Scientist: One glutamate stands out in this target site: it sits on a helix, next to another acidic residue, and in the starting model two of the nanobody's binding loops reach it. The target is the formylmethanofuran dehydrogenase subunit E domain-containing protein from Archaea, and its sequence is MSVKMKSIDINELNIDELIEKGIAFHGHLGPFLVVGIKMGIIALKELNSSGYSDMSVLVETGTTPPISCLTDGIQVSTGCTLGKGNIKVITNKKPKAVFTREGKTLAIELKSEILRKIQKSGAVEESAGRIAKMTDEELFNAKVIFNSKREEEGE
The starting nanobody, numbered straight along the chain, is EVQLQASGGGLVQAGGSLRLSCAASGSSFTPIIMAWYRQSPGKERELVAKSIFGRIKYADSVKGRFTISNDAAKNTVDLQMNSLKPEDTAVYYCNALVSTSGTGGRRTYNVWGQGTQVTVSS

A model of the two together, with the target as the first chain:
């Protein structure tokens, strides 16, 4: 007997609503929370995932704040969770996460210049606001690093 | 600690305009979300307009008629209400989610202002 899982409609994603949920879950607003939320949004769209159980994530931050806080952002935006076993964290000290669905793997890493700007800033809420307003192309190196050539129709 | 002061309410004829203002005060705080809510008699308080990092959301019932705007220098958020209707009659409340600095860490919490009455006569 299977459990019916909720589904994320990628056409109805709202970053502001996700940030609010992120603050409630994480306990405060910081730039890495927003980074993680945006990584998850990119992954849902690029992998055409319904989230929750329909994707897996490997986060390379380790568990030491502040950089590790992006893990919470990913959980909030994608519904991948430690409890479901479809998000894992390894200690590699990189602001990077790897997303996998149906033989397609997407790597997303925060650009070094953006990481440096965040680390120099003492105003974490203002830094988070800046990150929320920036484009994905300004923030991230994102690359499909494996695709098993599943039968994909041109759609 | 952080306090919100709402002003600008009053009586206006249908089709008229009013401007509400909300000023935030306190030491060492950062507003994260600033919003206007309203409550009519016998109804639950509802969102009117919300600003997060300058991104704005309006309730469907006020889109095109109301405009929220921020003044970061004054820590104010205003609500310009045009083409007012009798159904806009309500007590309007300012709300903010704020972060404050403190020994040992930041505190994040919601603050509500006192309501200001808006009455739209037909």
């Amino acid at each position: 007997m299977s459990v019916k899982m909720k589904s994320i409609d990628i056409n109805e994603l709202n970053i502001d609503e996700l940030i609010e949920k992120g603050i409630a879950f994480h306990g405060h607003l910081g730039p890495f929370l927003v980074v993680g939320i945006k990584m998850g949004i990119i992954a849902l769209k690029e992998l055409n995932s319904s989230g929750y159980s329909d994707m897996s994530v490997l986060v390379e931050t380790g568990t030491t704040p502040p950089i590790s806080c992006l893990t919470d952002g990913i959980q909030v935006s994608t519904g991948c969770t430690l409890g479901k076993g479809n998000i894992k964290v390894i200690t590699n000290k990189k602001p990077k996460a790897v997303f996998t669905r149906e033989g397609k793997t997407l790597a997303i890493e925060l650009k070094s210049e953006i990481l440096r700007k965040i680390q120099k800033s003492g105003a974490v809420e203002e830094s988070a606001g800046r990150i929320a307003k920036m484009t994905d192309e300004e923030l991230f190196n994102a690359k499909v690093i494996f695709n098993s050539k599943r039968e994909e129709e041109g759609e | 600690e952080v306090q919100l002061q709402a002003s600008g309410g009053g009586l206006v004829q249908a089709g008229g305009s009013l401007r509400l203002s909300c000023a935030a005060s306190g030491s060492s705080f950062t507003p994260i979300i600033m919003a206007w809510y309203r409550q009519s008699p016998g109804k639950e308080r509802e969102l009117v307009a919300k600003s997060i990092f300058g991104r704005i959301k309006y309730a469907d019932s006020v889109k095109g008629r109301f405009t929220i705007s921020n003044d970061a220098a004054k820590n104010t958020v205003d609500l310009q209400m045009n083409s007012l209707k009798p159904e806009d009659t309500a007590v309007y409340y300012c709300n903010a989610l704020v972060s404050t600095s403190g020994t040992g860490g930041r505190r994040t919490y919601n603050v509500w202002g006192q309501g200001t009455q808006v009455t739209v006569s037909s």
Which glutamate is it, and what surrounds it?

Colleague: It is the target's Glu125. Around it lie other acids, the target's Asp16, Glu17, Glu20 and Glu126, and greasy patches at the target's Ile19, Ile23 and Leu29. In the starting nanobody, Ser99 and Arg106 in CDR3 contact Glu125, and Ile32 in CDR1 touches it too. Lys50, Arg55 and Lys57 in CDR2 pair with the target's Glu20, Asp16 and Glu17. Structures and outcomes alike are a model's predictions; no experiment has tested them.

Scientist: Begin with the nanobody's Arg106, in CDR3. What does lysine in place of Arg106 do?

Colleague: This variant comes out behind the starting design in the prediction, so Arg106 stays. Arginine packs on the target's Glu125 and forms a salt bridge with it. Lysine keeps the salt bridge but loses the packing. Since the charge is retained, the lost packing is the likelier cost.

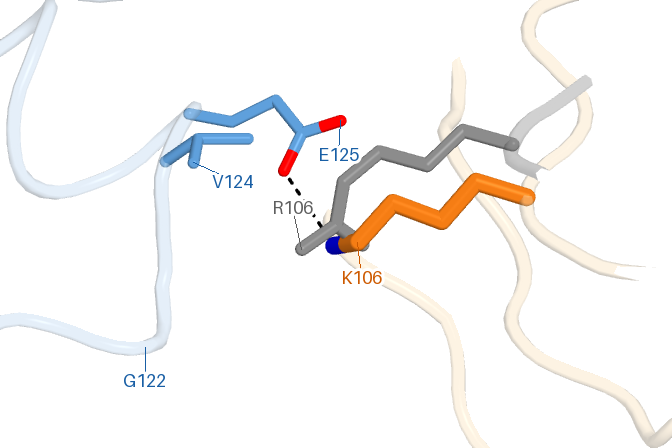
Lysine in place of the nanobody's Arg106, with the old side chain in gray, the new one in orange and the target's Gly122, Val124 and Glu125 in blue. Only one of the repeated predictions is pictured each time, with dashes for its possible hydrogen bonds; the description keeps to bonds found in a majority of the models.

Scientist: And glycine in place of Arg106, at that same CDR3 position?

Colleague: The calculation strongly disfavors it, and the starting design remains the current lead. Both the packing on the target's Glu125 and the salt bridge depend on a side chain that glycine lacks. The model no longer places this variant with any confidence, probably because too little is left here to hold on with.

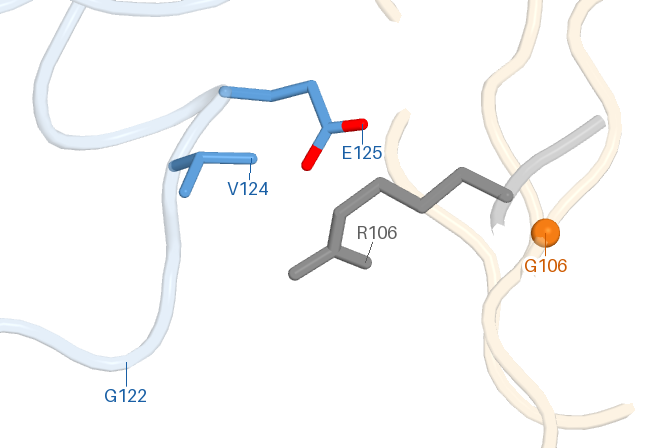
Glycine in place of the nanobody's Arg106, laid onto the earlier design's pose, near the target's Gly122, Val124 and Glu125.

Scientist: Moving to CDR2, how does glutamate in place of Lys57 fare?

Colleague: Predicted affinity falls a long way, and Lys57 is kept. The lysine forms a salt bridge with the target's Glu17. Glutamate reverses the charge, and the predicted placement becomes unreliable. Repulsion between like charges is a reasonable inference, with the target's Asp16 also close by.

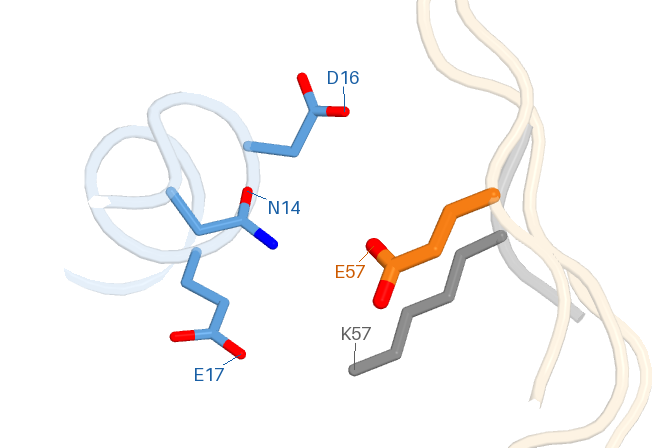
Glutamate in place of the nanobody's Lys57, near the target's Asn14, Asp16 and Glu17.

Scientist: The nanobody's Arg55 is also in CDR2. What about lysine in place of Arg55?

Colleague: It is far less likely to bind, by the model, so the current lead is unchanged. Arg55 packs on the target's Asp16 and makes a salt bridge with it; with lysine, no dependable arrangement emerges. A positive charge alone appears not to be enough here, though the contacts don't show which feature of arginine is missed.

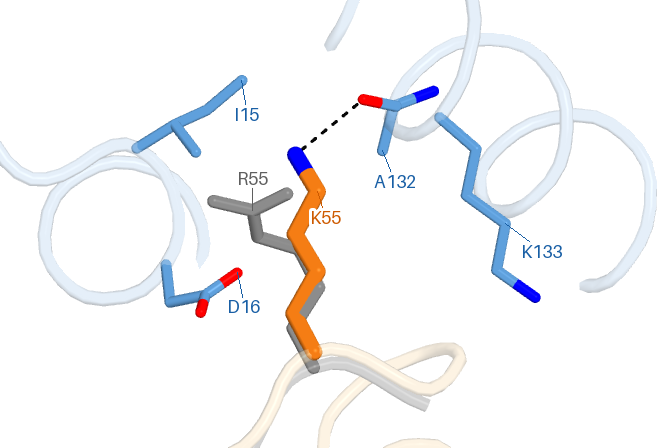
Lysine in place of the nanobody's Arg55, near the target's Ile15, Asp16, Ala132 and Lys133.

Scientist: Next is a pair: leucine in place of Arg55 in CDR2, and valine in place of Ser99 in CDR3.

Colleague: Together they come out far behind in the prediction, and neither is carried forward. Arg55 pairs with the target's Asp16, while Ser99 hydrogen-bonds to the target's Glu125 and packs on it. The variant has no reliable predicted pose. Both replacements are nonpolar and face acids, which may explain the drop, but the pair doesn't show how much each contributes.

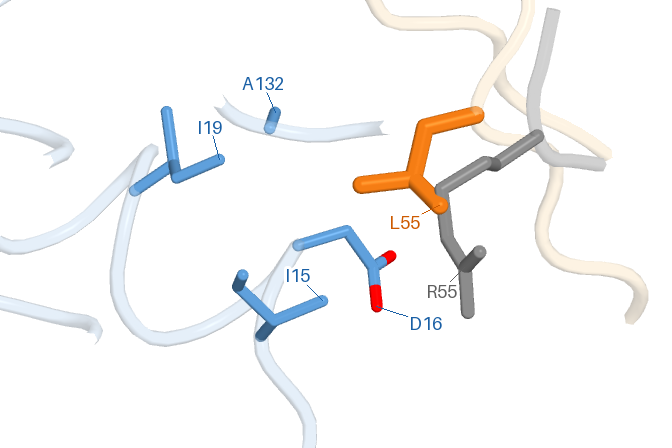
Leucine in place of the nanobody's Arg55, near the target's Ile15, Asp16, Ile19 and Ala132.

Scientist: Then leucine in place of Ile32 in CDR1, along with methionine in place of Ile52 in CDR2?

Colleague: Predicted affinity hardly moves, so the current lead keeps both isoleucines. At position 32, leucine packs on the target's Leu29 and Glu125 just as isoleucine does. At position 52, isoleucine packs on the target's Asp16, and methionine reaches the target's Ile19 as well. These are exchanges between greasy side chains of similar size, which fits the small effect.

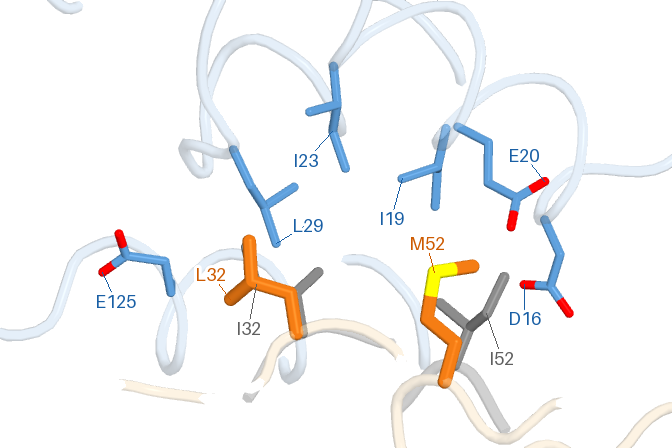
Leucine in place of Ile32 and methionine in place of Ile52 in the nanobody, near the target's Asp16, Ile19, Glu20, Ile23, Leu29 and Glu125.

Scientist: What of leucine in place of Phe53, in CDR2, combined with isoleucine in place of Leu97, in CDR3?

Colleague: The pair is heavily disfavored by the calculation, and the lead stands. Phe53 packs on the target's Leu29, Gly129 and Ala132, and its backbone hydrogen-bonds to the target's Lys133. Leu97 packs on the target's Ile23. With both changed, the model can't settle the interface. Leucine's smaller, non-aromatic side chain may fill the space at 53 poorly, but the share due to position 97 is unknown.

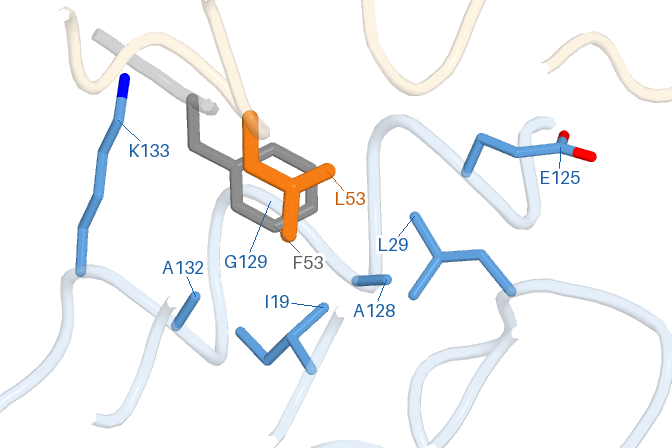
Leucine in place of the nanobody's Phe53, near the target's Ile19, Leu29, Glu125, Ala128, Gly129, Ala132 and Lys133.

Scientist: Back in CDR1, consider phenylalanine in place of Thr30.

Colleague: This variant is predicted to bind more tightly, and it becomes the current lead. Thr30 makes only slight contact with the target's Glu125, whereas phenylalanine packs on both Glu125 and Glu126. The backbone hydrogen bond from the nanobody's Phe53 to the target's Lys133 disappears. The larger aromatic surface probably more than repays that loss.

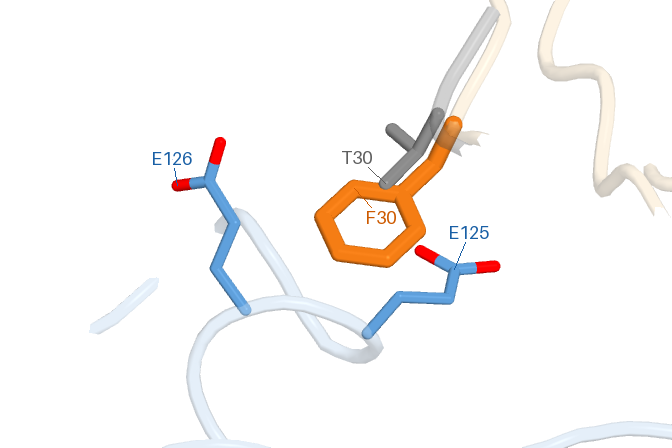
Phenylalanine in place of the nanobody's Thr30, near the target's Glu125 and Glu126.

Scientist: With Phe30 in the lead, what happens with tyrosine in place of Phe30 and aspartate in place of Ile52?

Colleague: The double variant is predicted to bind more weakly, so Phe30 and Ile52 remain. Tyr30 holds no lasting contact with the target, and Asp52 hydrogen-bonds to the target's Ser56 instead of packing on the target's Asp16. The nanobody also sits differently. An added negative charge beside Asp16 would plausibly push the old arrangement away, but the two effects can't be separated.

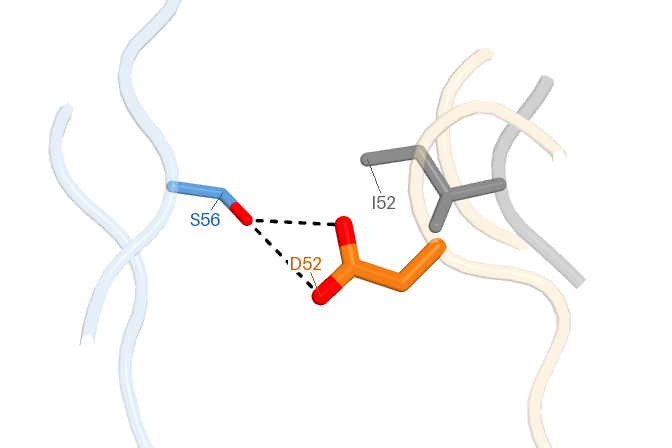
Aspartate in place of the nanobody's Ile52, with the old binder laid onto the new pose, near the target's Ser56.

Scientist: Now CDR3 again: serine in place of Thr108.

Colleague: The model makes this variant much less likely to bind, and Thr108 is retained. Threonine has only light contact with the target's Ile23, Gly27 and His28, yet with serine the predicted pose loses its reliability. Serine is merely a little smaller and still polar, so the contacts don't account for so large a drop.

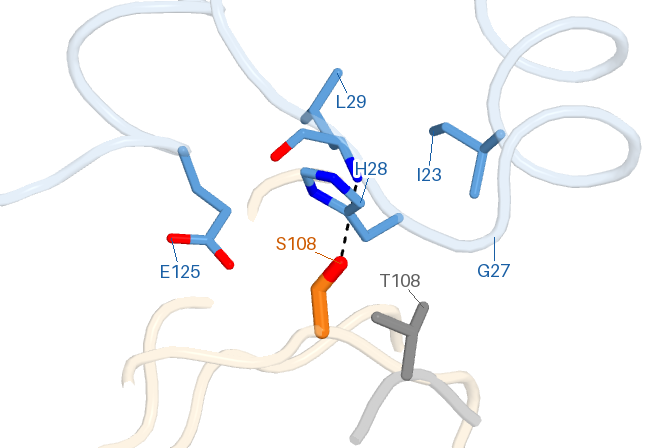
Serine in place of the nanobody's Thr108, near the target's Ile23, Gly27, His28, Leu29 and Glu125.

Scientist: How about tyrosine in place of Lys57 in CDR2, together with glutamine in place of Ser99 in CDR3?

Colleague: The pair comes out ahead in the prediction, and both substitutions enter the current lead. Tyr57 gives up the salt bridge with the target's Glu17 but packs on and hydrogen-bonds to the target's Asn14 and Asp16. Gln99 keeps a hydrogen bond to the target's Glu125, packs on His28, Leu29 and Glu125, and adds a side-chain hydrogen bond to the backbone of Leu29. The nanobody's Ile32 also gains packing on the target's Ile23. Longer reach with polarity retained likely helps at 99, though the gain belongs to the pair.

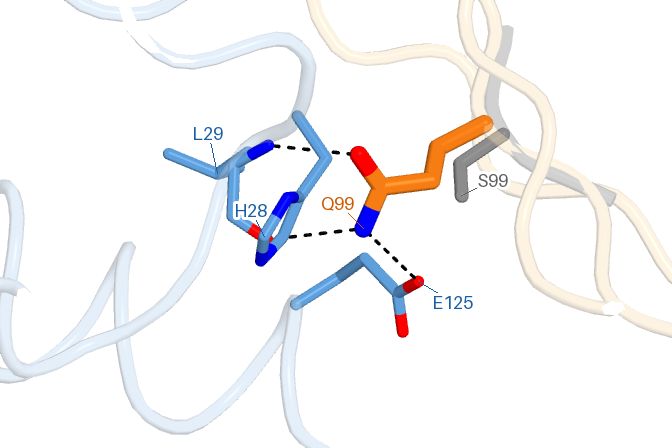
Glutamine in place of the nanobody's Ser99, near the target's His28, Leu29 and Glu125.

Scientist: On that lead, take methionine in place of Ile52 and serine in place of Thr108. Both have appeared before, in other settings.

Colleague: Here predicted affinity rises, and both are carried forward. Met52 packs on the target's Asp16 and Ile19, where isoleucine reaches only Asp16. Thr108's side chain already hydrogen-bonds to the backbone of the target's Gly27; Ser108 keeps that bond and adds one between the two backbones. In exchange, the nanobody's Arg55 stops packing on Asp16 and Tyr57 loses its hydrogen bond to Asn14. The extra contacts may outweigh those losses, but the pair doesn't reveal which substitution matters, or why serine now fits.

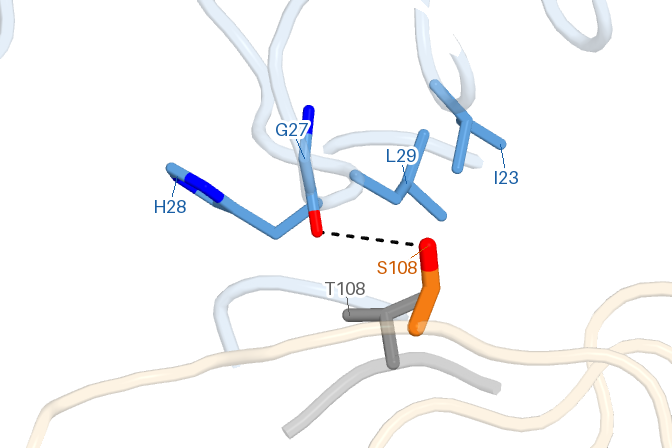
Serine in place of the nanobody's Thr108, near the target's Ile23, Gly27, His28 and Leu29.

Scientist: Return to CDR3 and leucine in place of Arg106.

Colleague: It comes out level with the current lead, which therefore keeps arginine. In this lead, Arg106 packs on the target's His28 and Val124 and forms a salt bridge with Glu125. Leucine retains only the packing on His28. Its greasy bulk may make up for the missing charge.

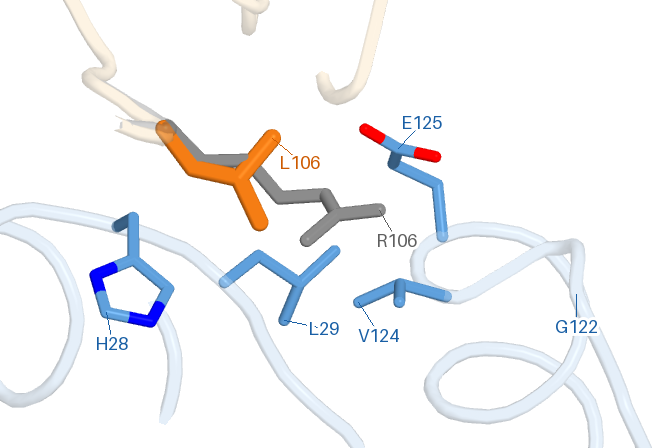
Leucine in place of the nanobody's Arg106, near the target's His28, Leu29, Gly122, Val124 and Glu125.

Scientist: What about valine in place of Ile33, in CDR1, with aspartate in place of Lys50, in CDR2?

Colleague: The calculation ranks the pair far below the lead, so neither is kept. Ile33 packs on the target's Glu20, and Lys50 forms a salt bridge with that same residue. After the change, the model has no firm placement. Aspartate turns an attraction to Glu20 into a likely repulsion, although valine's part remains unresolved.

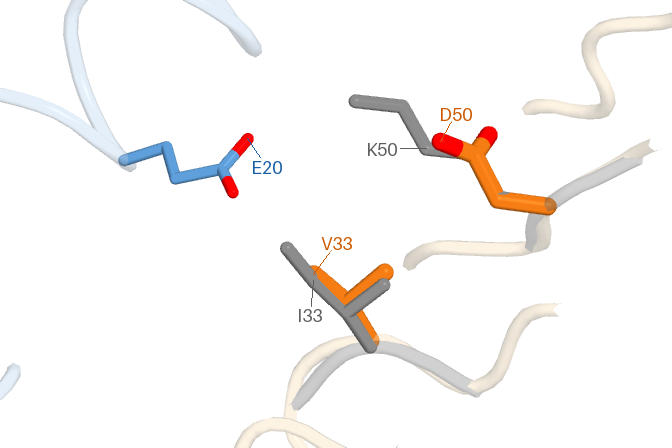
Valine in place of Ile33 and aspartate in place of Lys50 in the nanobody, laid onto the earlier design's pose, near the target's Glu20.

Scientist: Next, glutamine in place of Tyr57 in CDR2 and phenylalanine in place of Ser108 in CDR3.

Colleague: Predicted affinity falls sharply, and the lead holds on to Tyr57 and Ser108. Tyr57 packs on the target's Asp16 and hydrogen-bonds to it; Ser108 hydrogen-bonds to the backbone of the target's Gly27 through both its side chain and its backbone. The variant yields no trustworthy interface. Phenylalanine's side chain can't hydrogen-bond as serine's does, a plausible cause, but glutamine may contribute too.

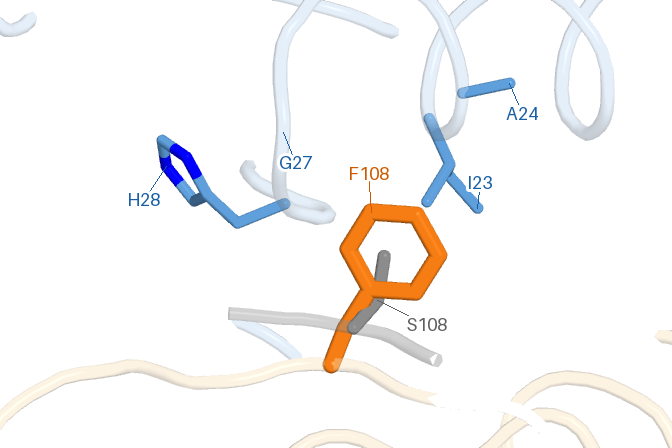
Phenylalanine in place of the nanobody's Ser108, near the target's Ile23, Ala24, Gly27 and His28.

Scientist: And tyrosine in place of Arg55 in CDR2, paired with valine in place of Gln99 in CDR3?

Colleague: This one is far less likely to bind, by the model, and the lead is unchanged. Arg55 supplies the salt bridge to the target's Asp16. Gln99 packs on the target's His28, Leu29 and Glu125, with hydrogen bonds to Glu125 and the backbone of Leu29. Neither replacement leads to a confident pose. Tyrosine lacks the positive charge and valine the polar group, so either loss could be to blame.

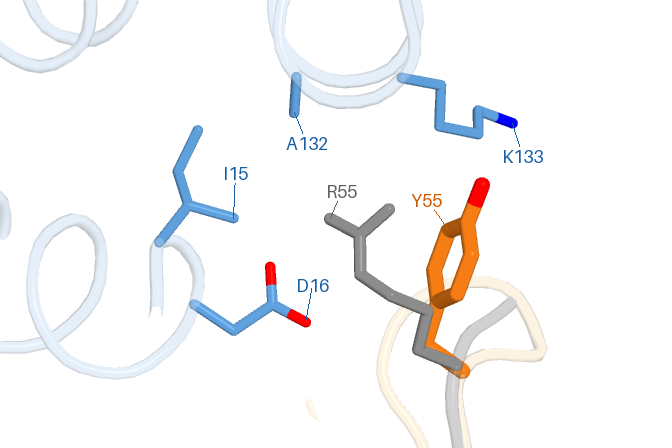
Tyrosine in place of the nanobody's Arg55, laid onto the earlier design's pose, near the target's Ile15, Asp16, Ala132 and Lys133.

Scientist: Position 99 by itself, then: tryptophan in place of Gln99.

Colleague: It falls far behind in the prediction, and Gln99 stays. Glutamine's packing and its hydrogen bonds to the target's Glu125 and the backbone of Leu29 are no longer confidently modelled. Tryptophan is much bulkier and probably doesn't fit in glutamine's place.

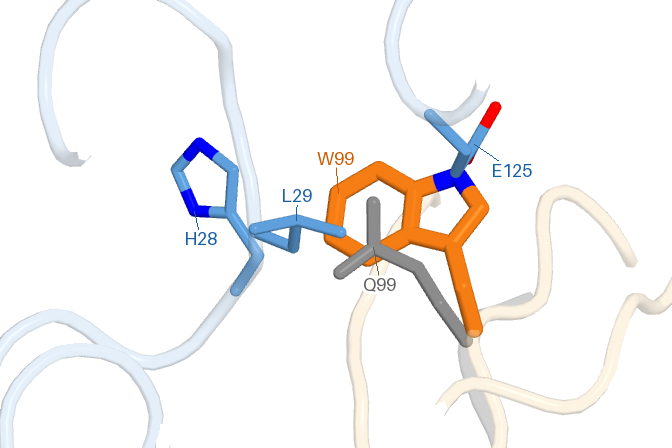
Tryptophan in place of the nanobody's Gln99, laid onto the earlier design's pose, near the target's His28, Leu29 and Glu125.

Scientist: Which design leads overall, then?

Colleague: The one carrying Phe30, Met52, Tyr57, Gln99 and Ser108. It is predicted to bind far more tightly than the starting nanobody, with a confidently modelled interface. Its sequence is EVQLQASGGGLVQAGGSLRLSCAASGSSFFPIIMAWYRQSPGKERELVAKSMFGRIYYADSVKGRFTISNDAAKNTVDLQMNSLKPEDTAVYYCNALVQTSGTGGRRSYNVWGQGTQVTVSS

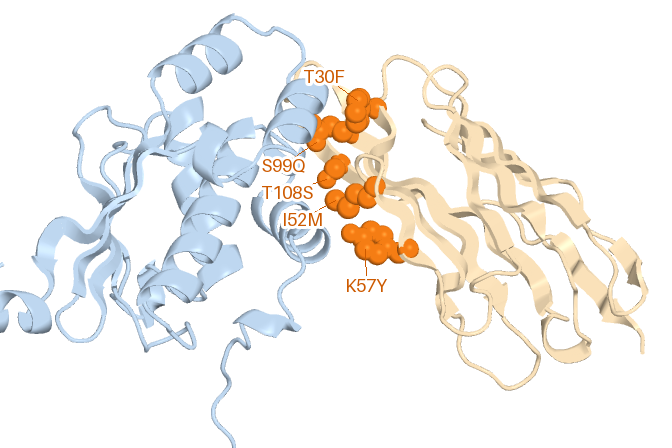
The whole final complex, with the target in pale blue, the nanobody in pale orange and the side chains that differ from the start shown as orange spheres.

Scientist: What does this target want from a binder?

Colleague: The predictions favor answering its acids with the right partners and filling its greasy patches. In CDR2, arginine at 55 pairs with the target's Asp16, and even lysine is a poor stand-in. Lysine at 50 pairs with Glu20. Tyrosine at 57 does well beside Asp16, though its gain came jointly with Gln99.

For packing, phenylalanine at 30 is the clearest gain, because it was changed alone. Phenylalanine at 53 and leucine at 97 cover greasy ground, but they were only tested together. Isoleucine or leucine seems acceptable at 32, and methionine at 52 ranges from neutral to helpful depending on its company.

In CDR3, position 99 favors a mid-sized polar side chain such as glutamine, which can reach both Glu125 and the backbone of Leu29. Position 106 needs some bulk: arginine and leucine score alike in the later lead, while glycine fails in the starting design. Serine at 108 suits the final setting, but failed in an earlier one.

Scientist: And what should a designer avoid?

Colleague: Above all, negative charge facing the acids. Glutamate at 57 fails on its own, and aspartate at 50 or 52 appears only in losing pairs. The predictions also disfavor tryptophan at 99, and they give no support to valine there or to phenylalanine at 108, though those two were never tested alone.